# Shaping a minibinder against an HxlR-type helix-turn-helix protein

The surface this binder covers is built from a proline-rich loop, the strands on either side of it and parts of the neighbouring helices, with hydrophobic and positively charged side chains lying close together. It belongs to an HTH hxlR-type domain-containing protein from Bacteroidota.

Target sequence: MKSTTPENTKEKTDCAVTFCMAQIGGKWKPIILFRISKGTNRFTGLLKEISGINRQMLSKQLKELEKSGILERKLFPEIPPRVEYSLTPFGKSLLSVIQSMNRWGIKHQTKKKTKSAQSTNQLPLFD

The minibinder has 88 residues and meets this surface mainly through its third and fourth helices.

Starting sequence: DIEEVERLLDELVETSPSFAEKARRVKRYLEELKKTKDKKELKKIYEKIFYVLMGILRMAKAQGNERALELIQEIFTILIQKYEAEFQ

This is the structural model for those sequences.
Amino acid sequence: MKSTTPENTKEKTDCAVTFCMAQIGGKWKPIILFRISKGTNRFTGLLKEISGINRQMLSKQLKELEKSGILERKLFPEIPPRVEYSLTPFGKSLLSVIQSMNRWGIKHQTKKKTKSAQSTNQLPLFD
Amino acid sequence: DIEEVERLLDELVETSPSFAEKARRVKRYLEELKKTKDKKELKKIYEKIFYVLMGILRMAKAQGNERALELIQEIFTILIQKYEAEFQ
Repeated sequence: MKSTTPENTKEKTDCAVTFCMAQIGGKWKPIILFRISKGTNRFTGLLKEISGINRQMLSKQLKELEKSGILERKLFPEIPPRVEYSLTPFGKSLLSVIQSMNRWGIKHQTKKKTKSAQSTNQLPLFD
Repeated sequence: DIEEVERLLDELVETSPSFAEKARRVKRYLEELKKTKDKKELKKIYEKIFYVLMGILRMAKAQGNERALELIQEIFTILIQKYEAEFQ
């Protein structure tokens, strides 16, 4: 849908978090980037490490990250061949954001876990 | 998906008729894949496909054919994912 009015311009000049979400928004993209940054760079490895993602979704997410210039795909034409994914320089510039997400998650999921266990208003389901 | 690979092969030939013979050979191997259930034979058929695709890749590089390079990379990616799913 095209717009010749300020609404499109206004959307493009809204807060810069909007631009970041256009790059890595959604459930899977930050998780994929985190795993790639830690050395998991093949499709089957990502599929195994990322709980709950299926093949179709992982393939879609990787293609979108490649099209946005965050990932590059490398073909190694041996027998059998392999494909590896790596972060571009643009993709690497997002690592501090991804790492901040991870640090926040570590800090607060432990606090929620501790608080839930202390309150005893729910039975512990794990750990 | 085999059907997506066949579509991409047609697009590849559209970039240059020089790919036509190798594309037909890959298509014949893809039909063999559909009919084959034995894993040892299936693995051999995949290896034949990859060998032909390597020839296409070398041709596309020599031509400087950027569209063909994009197409052959996508074809490789689809088939590598299928191969790994079968043999992981």

Every structure and every verdict on binding here comes from computation, with no experimental measurement behind it. Each variant is made from the best design so far, called the reference, and its mutations are carried forward only if it improves on that design. Mutations are always in the binder, and target residues are identified as such.

## 1. F50W

Q: Is the F50W variant predicted to hold onto the target as well as the starting design does?

A: Yes, and far better. In helix 3, F50 rests against the target's P81. Tryptophan keeps that contact and also reaches target I79, so its broader ring probably covers more of this hydrophobic loop. The variant becomes the reference.

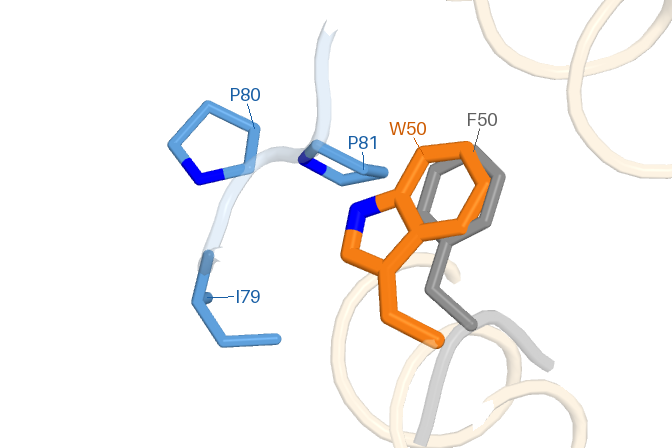
F50W beside target I79, P80 and P81, with the old side chain in gray, the new one in orange and target residues in blue. Only one of the repeated predictions is pictured each time, with dashes for its possible hydrogen bonds; the text counts only contacts that most of the models share.

## 2. F76W

Q: How is F76W expected to fare against the target, compared with the reference?

A: It fares far worse. F76, in helix 4, lies against target L75 and P81. Tryptophan touches both and adds target P77, while binder E84 gains packing against target T44. These gains do not explain the loss, though the larger ring may fit the space awkwardly. F76 stays.

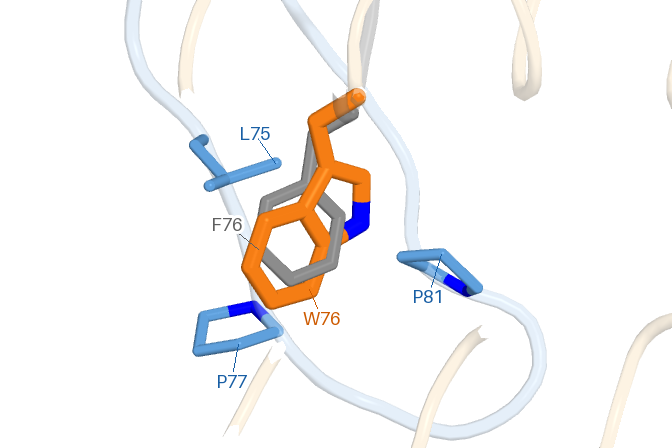
F76W with target L75, P77 and P81.

## 3. L57M and Q81M

Q: Is the variant with L57M and Q81M predicted to bind more strongly?

A: No, it appears to bind far more weakly. In helix 3, residue 57 trades target P77 for L75. In helix 4, residue 81 extends from target F43 to include T44 and R55. Binder Q73 also rearranges its hydrogen bond with target R73. Two flexible methionines may be costly to hold in place, but neither can be blamed alone, and both are dropped.

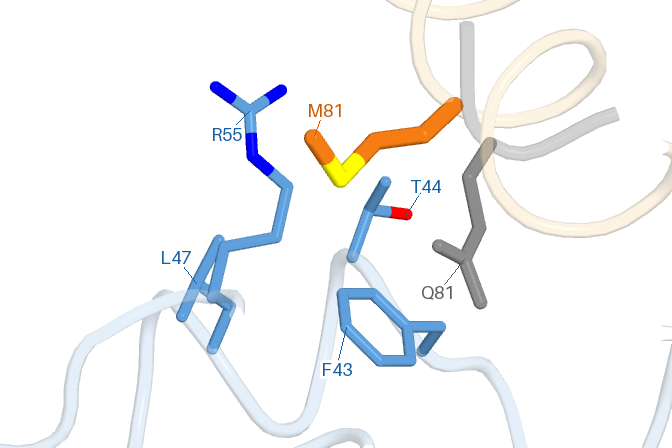
Q81M with target F43, T44, L47 and R55.

## 4. Y51L and E84D

Q: With Y51L and E84D, does the modelled binder hold on as well as before?

A: Yes, about as well. Leucine at 51, in helix 3, meets target I79 as tyrosine does, although binder E47 loses touch with that residue. At 84, in helix 4, the shorter aspartate keeps the salt bridge to target R42 but replaces a hydrogen bond to target T44 with simple packing. Much of the chemistry survives, and the reference is unchanged.

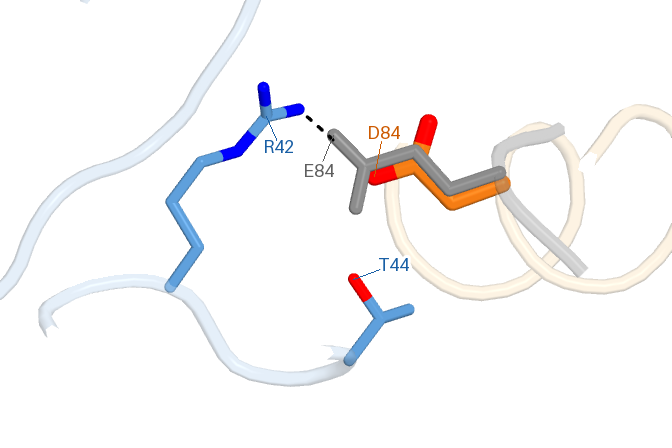
E84D with target R42 and T44.

## 5. M54I and Q81N

Q: How do M54I and Q81N together compare with the reference in the prediction?

A: They fare better. M54, in helix 3, spans target P77, E78 and I79, whereas isoleucine contacts just the two hydrophobic residues. Asparagine at 81 still meets target F43. Binder W50 now reaches target P80, and binder E84 adds packing against target T44. A compact, branched residue at 54 may seat the loop more snugly, though either mutation could be responsible. Both enter the reference.

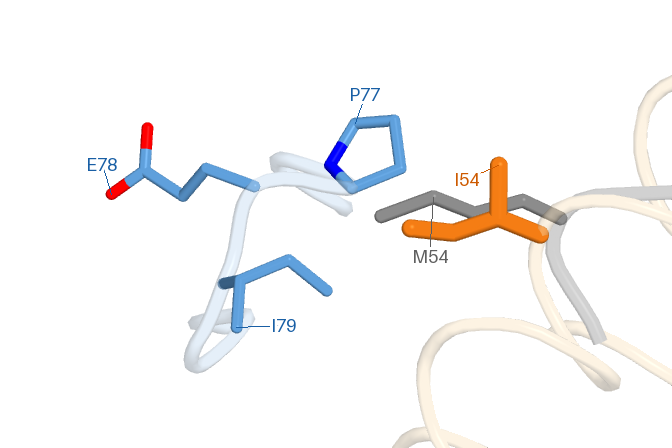
M54I with target P77, E78 and I79.

## 6. Y51I and E84Q

Q: Should we expect stronger binding from Y51I with E84Q?

A: No, predicted binding is far weaker. Residue 51 still touches target I79, while binder E47 no longer does. Neutral glutamine at 84 stays against target T44 but loses both the hydrogen bond to it and the salt bridge to target R42. Those losses may matter here, as may a beta-branched residue at 51 in the helix; the pair cannot separate these effects. Neither is kept.

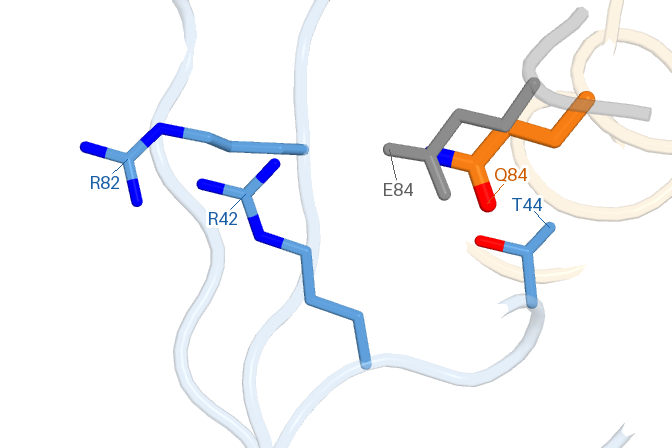
E84Q with target R42, T44 and R82.

## 7. I56L and E74D

Q: Does the variant with I56L and E74D keep its predicted hold on the target?

A: Yes, it holds about equally well. Residue 56, in helix 3, has no consistent target contact in either form. At 74, in helix 4, aspartate makes the same salt bridges to target K63 and R73 as glutamate, suggesting that either acid can reach this basic pair. The reference stands.

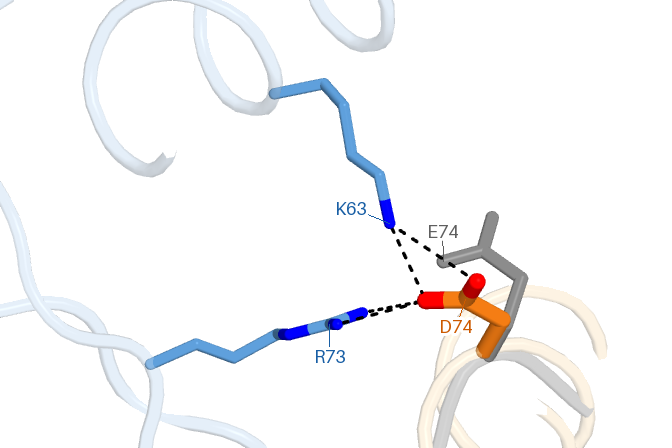
E74D with target K63 and R73.

## 8. I54F and I80A

Q: What is the computed outcome for I54F with I80A?

A: It fares worse than the reference. Phenylalanine at 54 retains target P77 and I79. In helix 4, I80 sits against target P81 and R82, but alanine only grazes target P81 and V83. Binder W50 loses target P80 and binder L57 loses target P77, although binder E74 adds packing against target K63. Crowding at 54, a gap at 80, or both could be responsible. The pair is set aside.

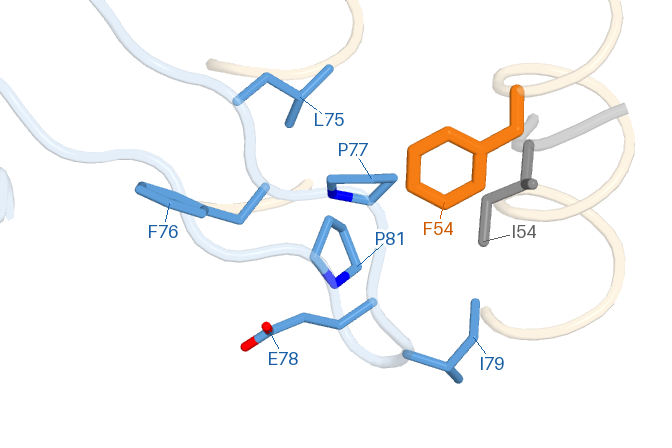
I54F with target L75, F76, P77, E78, I79 and P81.

## 9. I54W

Q: Is I54W predicted to strengthen binding?

A: No, it appears to weaken it greatly. Tryptophan stays on target P77 and adds a hydrogen bond to its backbone, but gives up target I79. Binder E47 and L57 also lose their contacts with the loop. Since this mutation comes alone, a reasonable inference is that so large a ring disturbs its neighbours' packing. I54 remains.

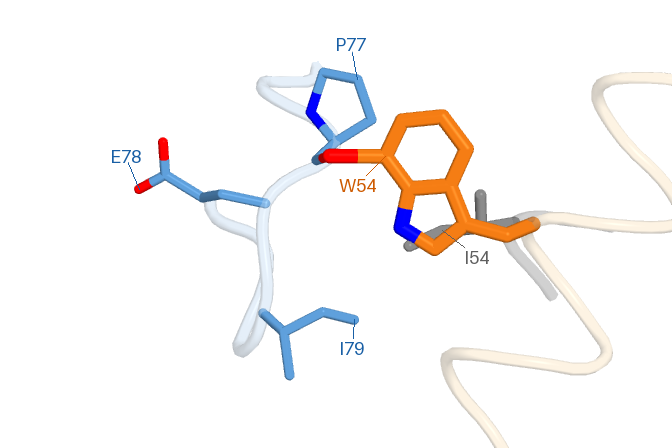
I54W with target P77, E78 and I79.

## 10. E74D and A85L

Q: With E74D and A85L, is the binder expected to hold on as well as before?

A: Yes, and even better. D74 preserves the salt bridges to target K63 and R73. Near the end of helix 4, A85 only brushes target T44 and R55, whereas leucine settles against both. E74D makes little difference when paired with I56L, which points toward the leucine's added packing, although A85L is not tested alone. Both mutations join the reference.

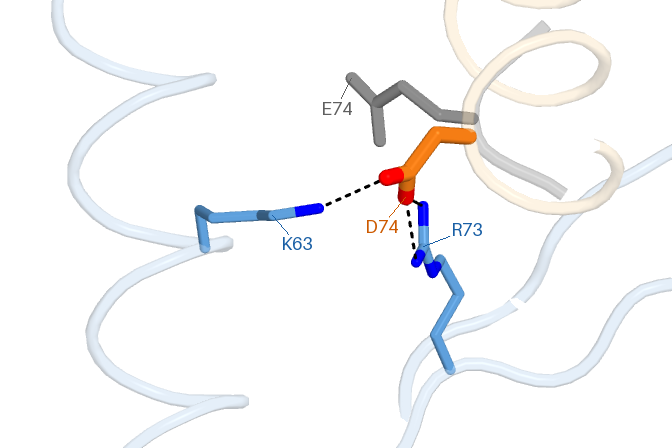
E74D beside target K63 and R73.

## 11. D74Y

Q: How does D74Y fare against the target in the model?

A: Worse than the reference. Tyrosine lies against target K63 and R73, and binder T77 gains packing on that arginine, but both salt bridges disappear. Two positive side chains seem better served by a negative charge than by an aromatic ring. D74 is retained.

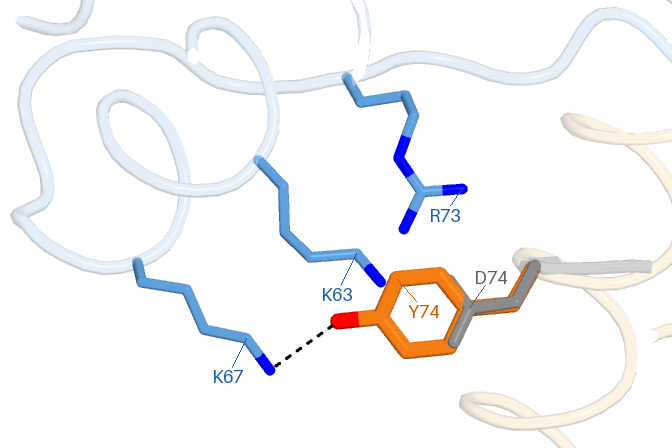
D74Y with target K63, K67 and R73.

## 12. L57R and E84Y

Q: Do L57R and E84Y give stronger predicted binding?

A: No, it appears comparable. L57 rests on target P77, while arginine only skims target L75 and P77. Tyrosine at 84 exchanges the bonds to target R42 and T44 for a hydrogen bond to the backbone of target P81. Binder D1 also loses a salt bridge to target R55. The contacts do not readily explain so even a result, but the bridge at 84 is apparently dispensable in this combination. The reference stays.

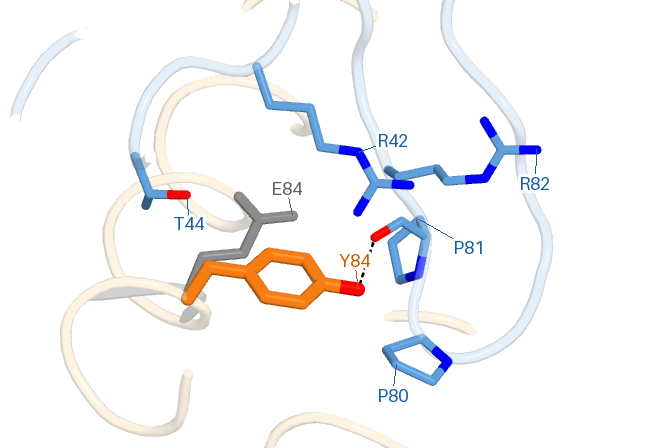
E84Y with target R42, T44, P80, P81 and R82.

## 13. I54L and I80F

Q: Is the variant with I54L and I80F computed to hold on as well as the reference?

A: No, it holds on far less well. Leucine at 54 keeps target P77 and I79, and phenylalanine at 80 adds target V83 to P81 and R82. The salt bridge from binder D1 to target R55 is lost, but the previous variant tolerates that. The contacts leave the drop unexplained; poor shape matching at either site is possible. Both mutations are discarded.

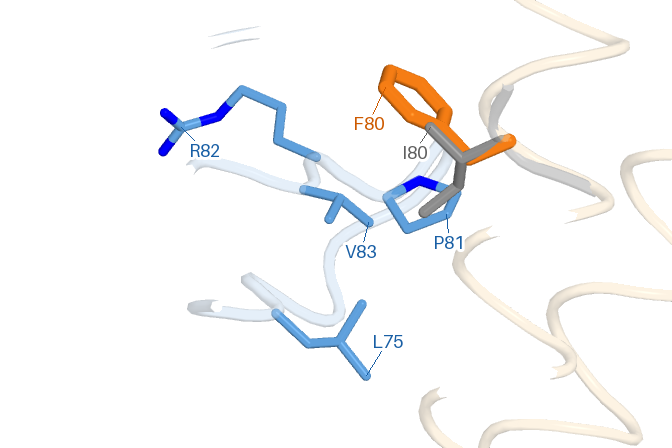
I80F with target L75, P81, R82 and V83.

## 14. Q73E and Q88Y

Q: Where does the prediction place Q73E with Q88Y, relative to the reference?

A: About level. In helix 4, binder Q73 leans on target R73. Glutamate forms a salt bridge and a backbone hydrogen bond with that arginine, but also approaches the negative target E66, so attraction and repulsion may cancel. At the binder's tail, residue 88 goes from no consistent contact to lightly touching target R42, K48 and P80. Neither mutation is adopted.

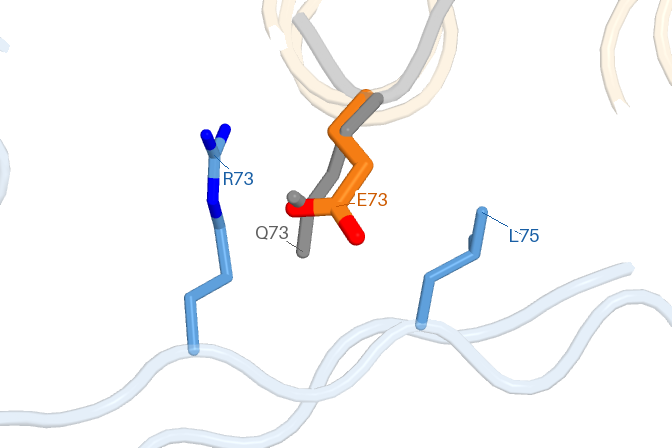
Q73E with target R73 and L75.

## 15. E47T and W50L

Q: Is tighter binding predicted for E47T with W50L?

A: No, it appears far weaker. In helix 3, E47 lies against target I79, which threonine scarcely reaches. Leucine at 50 keeps target P81 and picks up P77, but loses I79 and P80. Binder F76 shifts from target P81 to P77, binder Y83 loses target P80, and binder I80 gains target V83. The result fits a need for a broad ring at 50, though E47T may contribute. E47 and W50 stay.

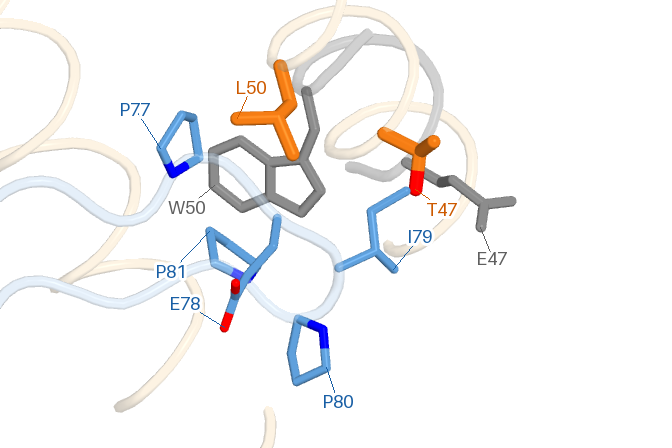
W50L and E47T with target P77, E78, I79, P80 and P81.

## 16. I80F and N81R

Q: Does the modelled binder hold on as well as before with I80F and N81R?

A: No, far less well. In the reference, I80 meets target P81 and R82, and N81 meets target F43. The variant cannot be placed reliably on the target, so its contacts offer no explanation. Both variants containing I80F do badly, which casts suspicion on that ring without isolating it. The reference is unchanged.

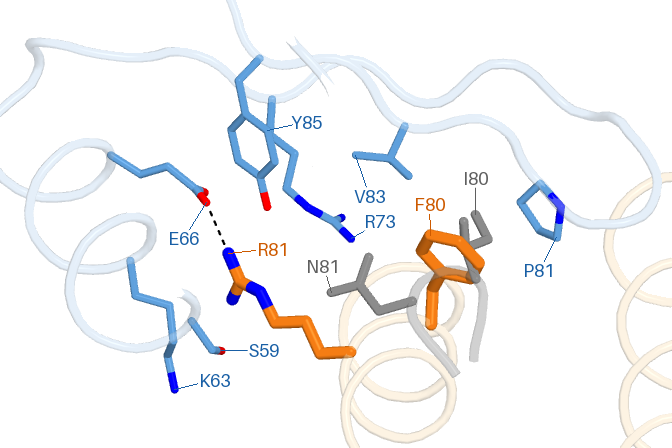
I80F and N81R with target S59, K63, E66, R73, P81, V83 and Y85.

## 17. L85I

Q: How is L85I expected to compare with the reference?

A: It fares about equally. Leucine contacts target T44 and R55, while isoleucine keeps only the arginine. Hydrophobic bulk against that long side chain may be enough here. L85 stays.

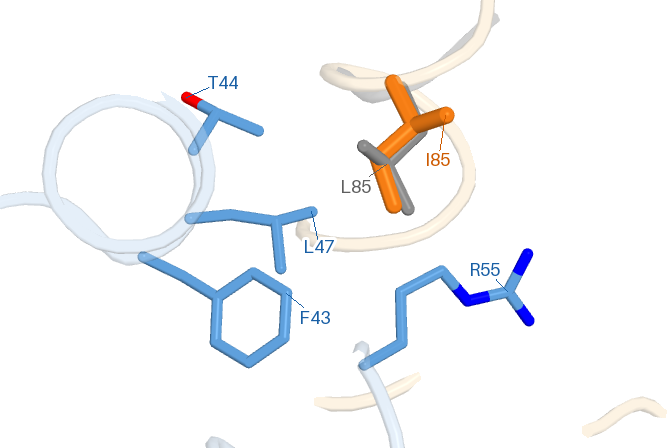
L85I with target F43, T44, L47 and R55.

## 18. F76A and E84N

Q: Is the variant with F76A and E84N predicted to bind more strongly?

A: No, it appears to bind far more weakly. Alanine at 76 keeps target L75 but loses P81. Asparagine at 84 swaps the bonds to target R42 and T44 for a hydrogen bond to the backbone of target P81. Binder W50, Y83 and L85 lose target I79, P80 and R55 respectively, while binder I80 gains target V83. The E84Y variant tolerates a similar swap, so the missing ring is a plausible, unproven cause. Neither mutation is kept.

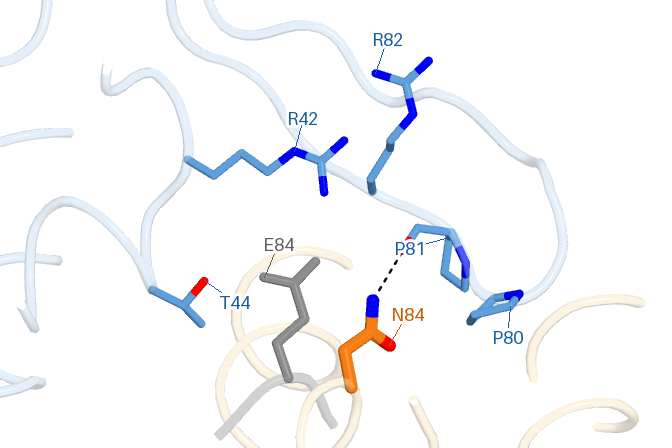
E84N with target R42, T44, P80, P81 and R82.

## What this target wants from a binder

The best design is variant 10, carrying F50W, M54I, E74D, Q81N and A85L. It is predicted to bind far better than the start, and its interface is modelled with confidence.

Final sequence: DIEEVERLLDELVETSPSFAEKARRVKRYLEELKKTKDKKELKKIYEKIWYVLIGILRMAKAQGNERALELIQDIFTILINKYELEFQ

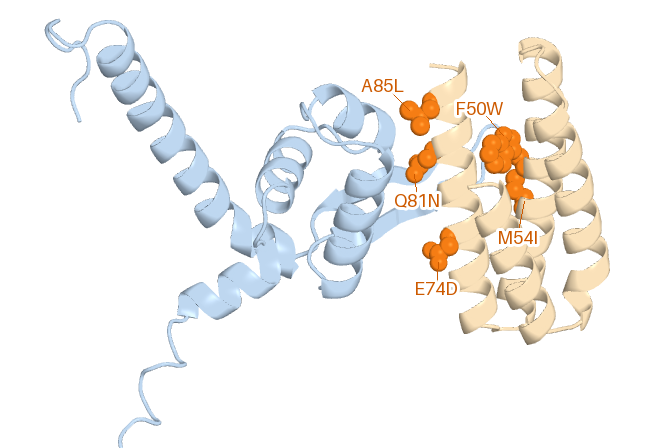
The whole final complex, with the target in pale blue, the binder in pale orange and side chains that differ from the start as orange spheres.

The predictions favor a closely fitted hydrophobic cover over the target's loop from P77 to P81. Tryptophan at binder position 50 is the clearest gain. Around it, they favor compact isoleucine at 54, phenylalanine at 76 and isoleucine at 80, with binder E47, Y51, L57 and Y83 completing the cover.

Beyond the loop, they favor an acid of either length at 74, facing target K63 and R73, and leucine or isoleucine at 85, against target R55. Asparagine at 81 meets target F43, though its benefit is not separated from that of I54. An acid at 84 pairs with target R42, but tyrosine is tolerated alongside L57R.

The predictions argue against tryptophan at 54 or 76, and against replacing the acid at 74 with tyrosine. Less certainly, because the evidence comes from paired mutations, they discourage shrinking 50, 76 or 80, or placing phenylalanine at 54 or 80. On this surface, touching more target residues does not by itself bring better predicted binding: size, shape and charge need to suit each site.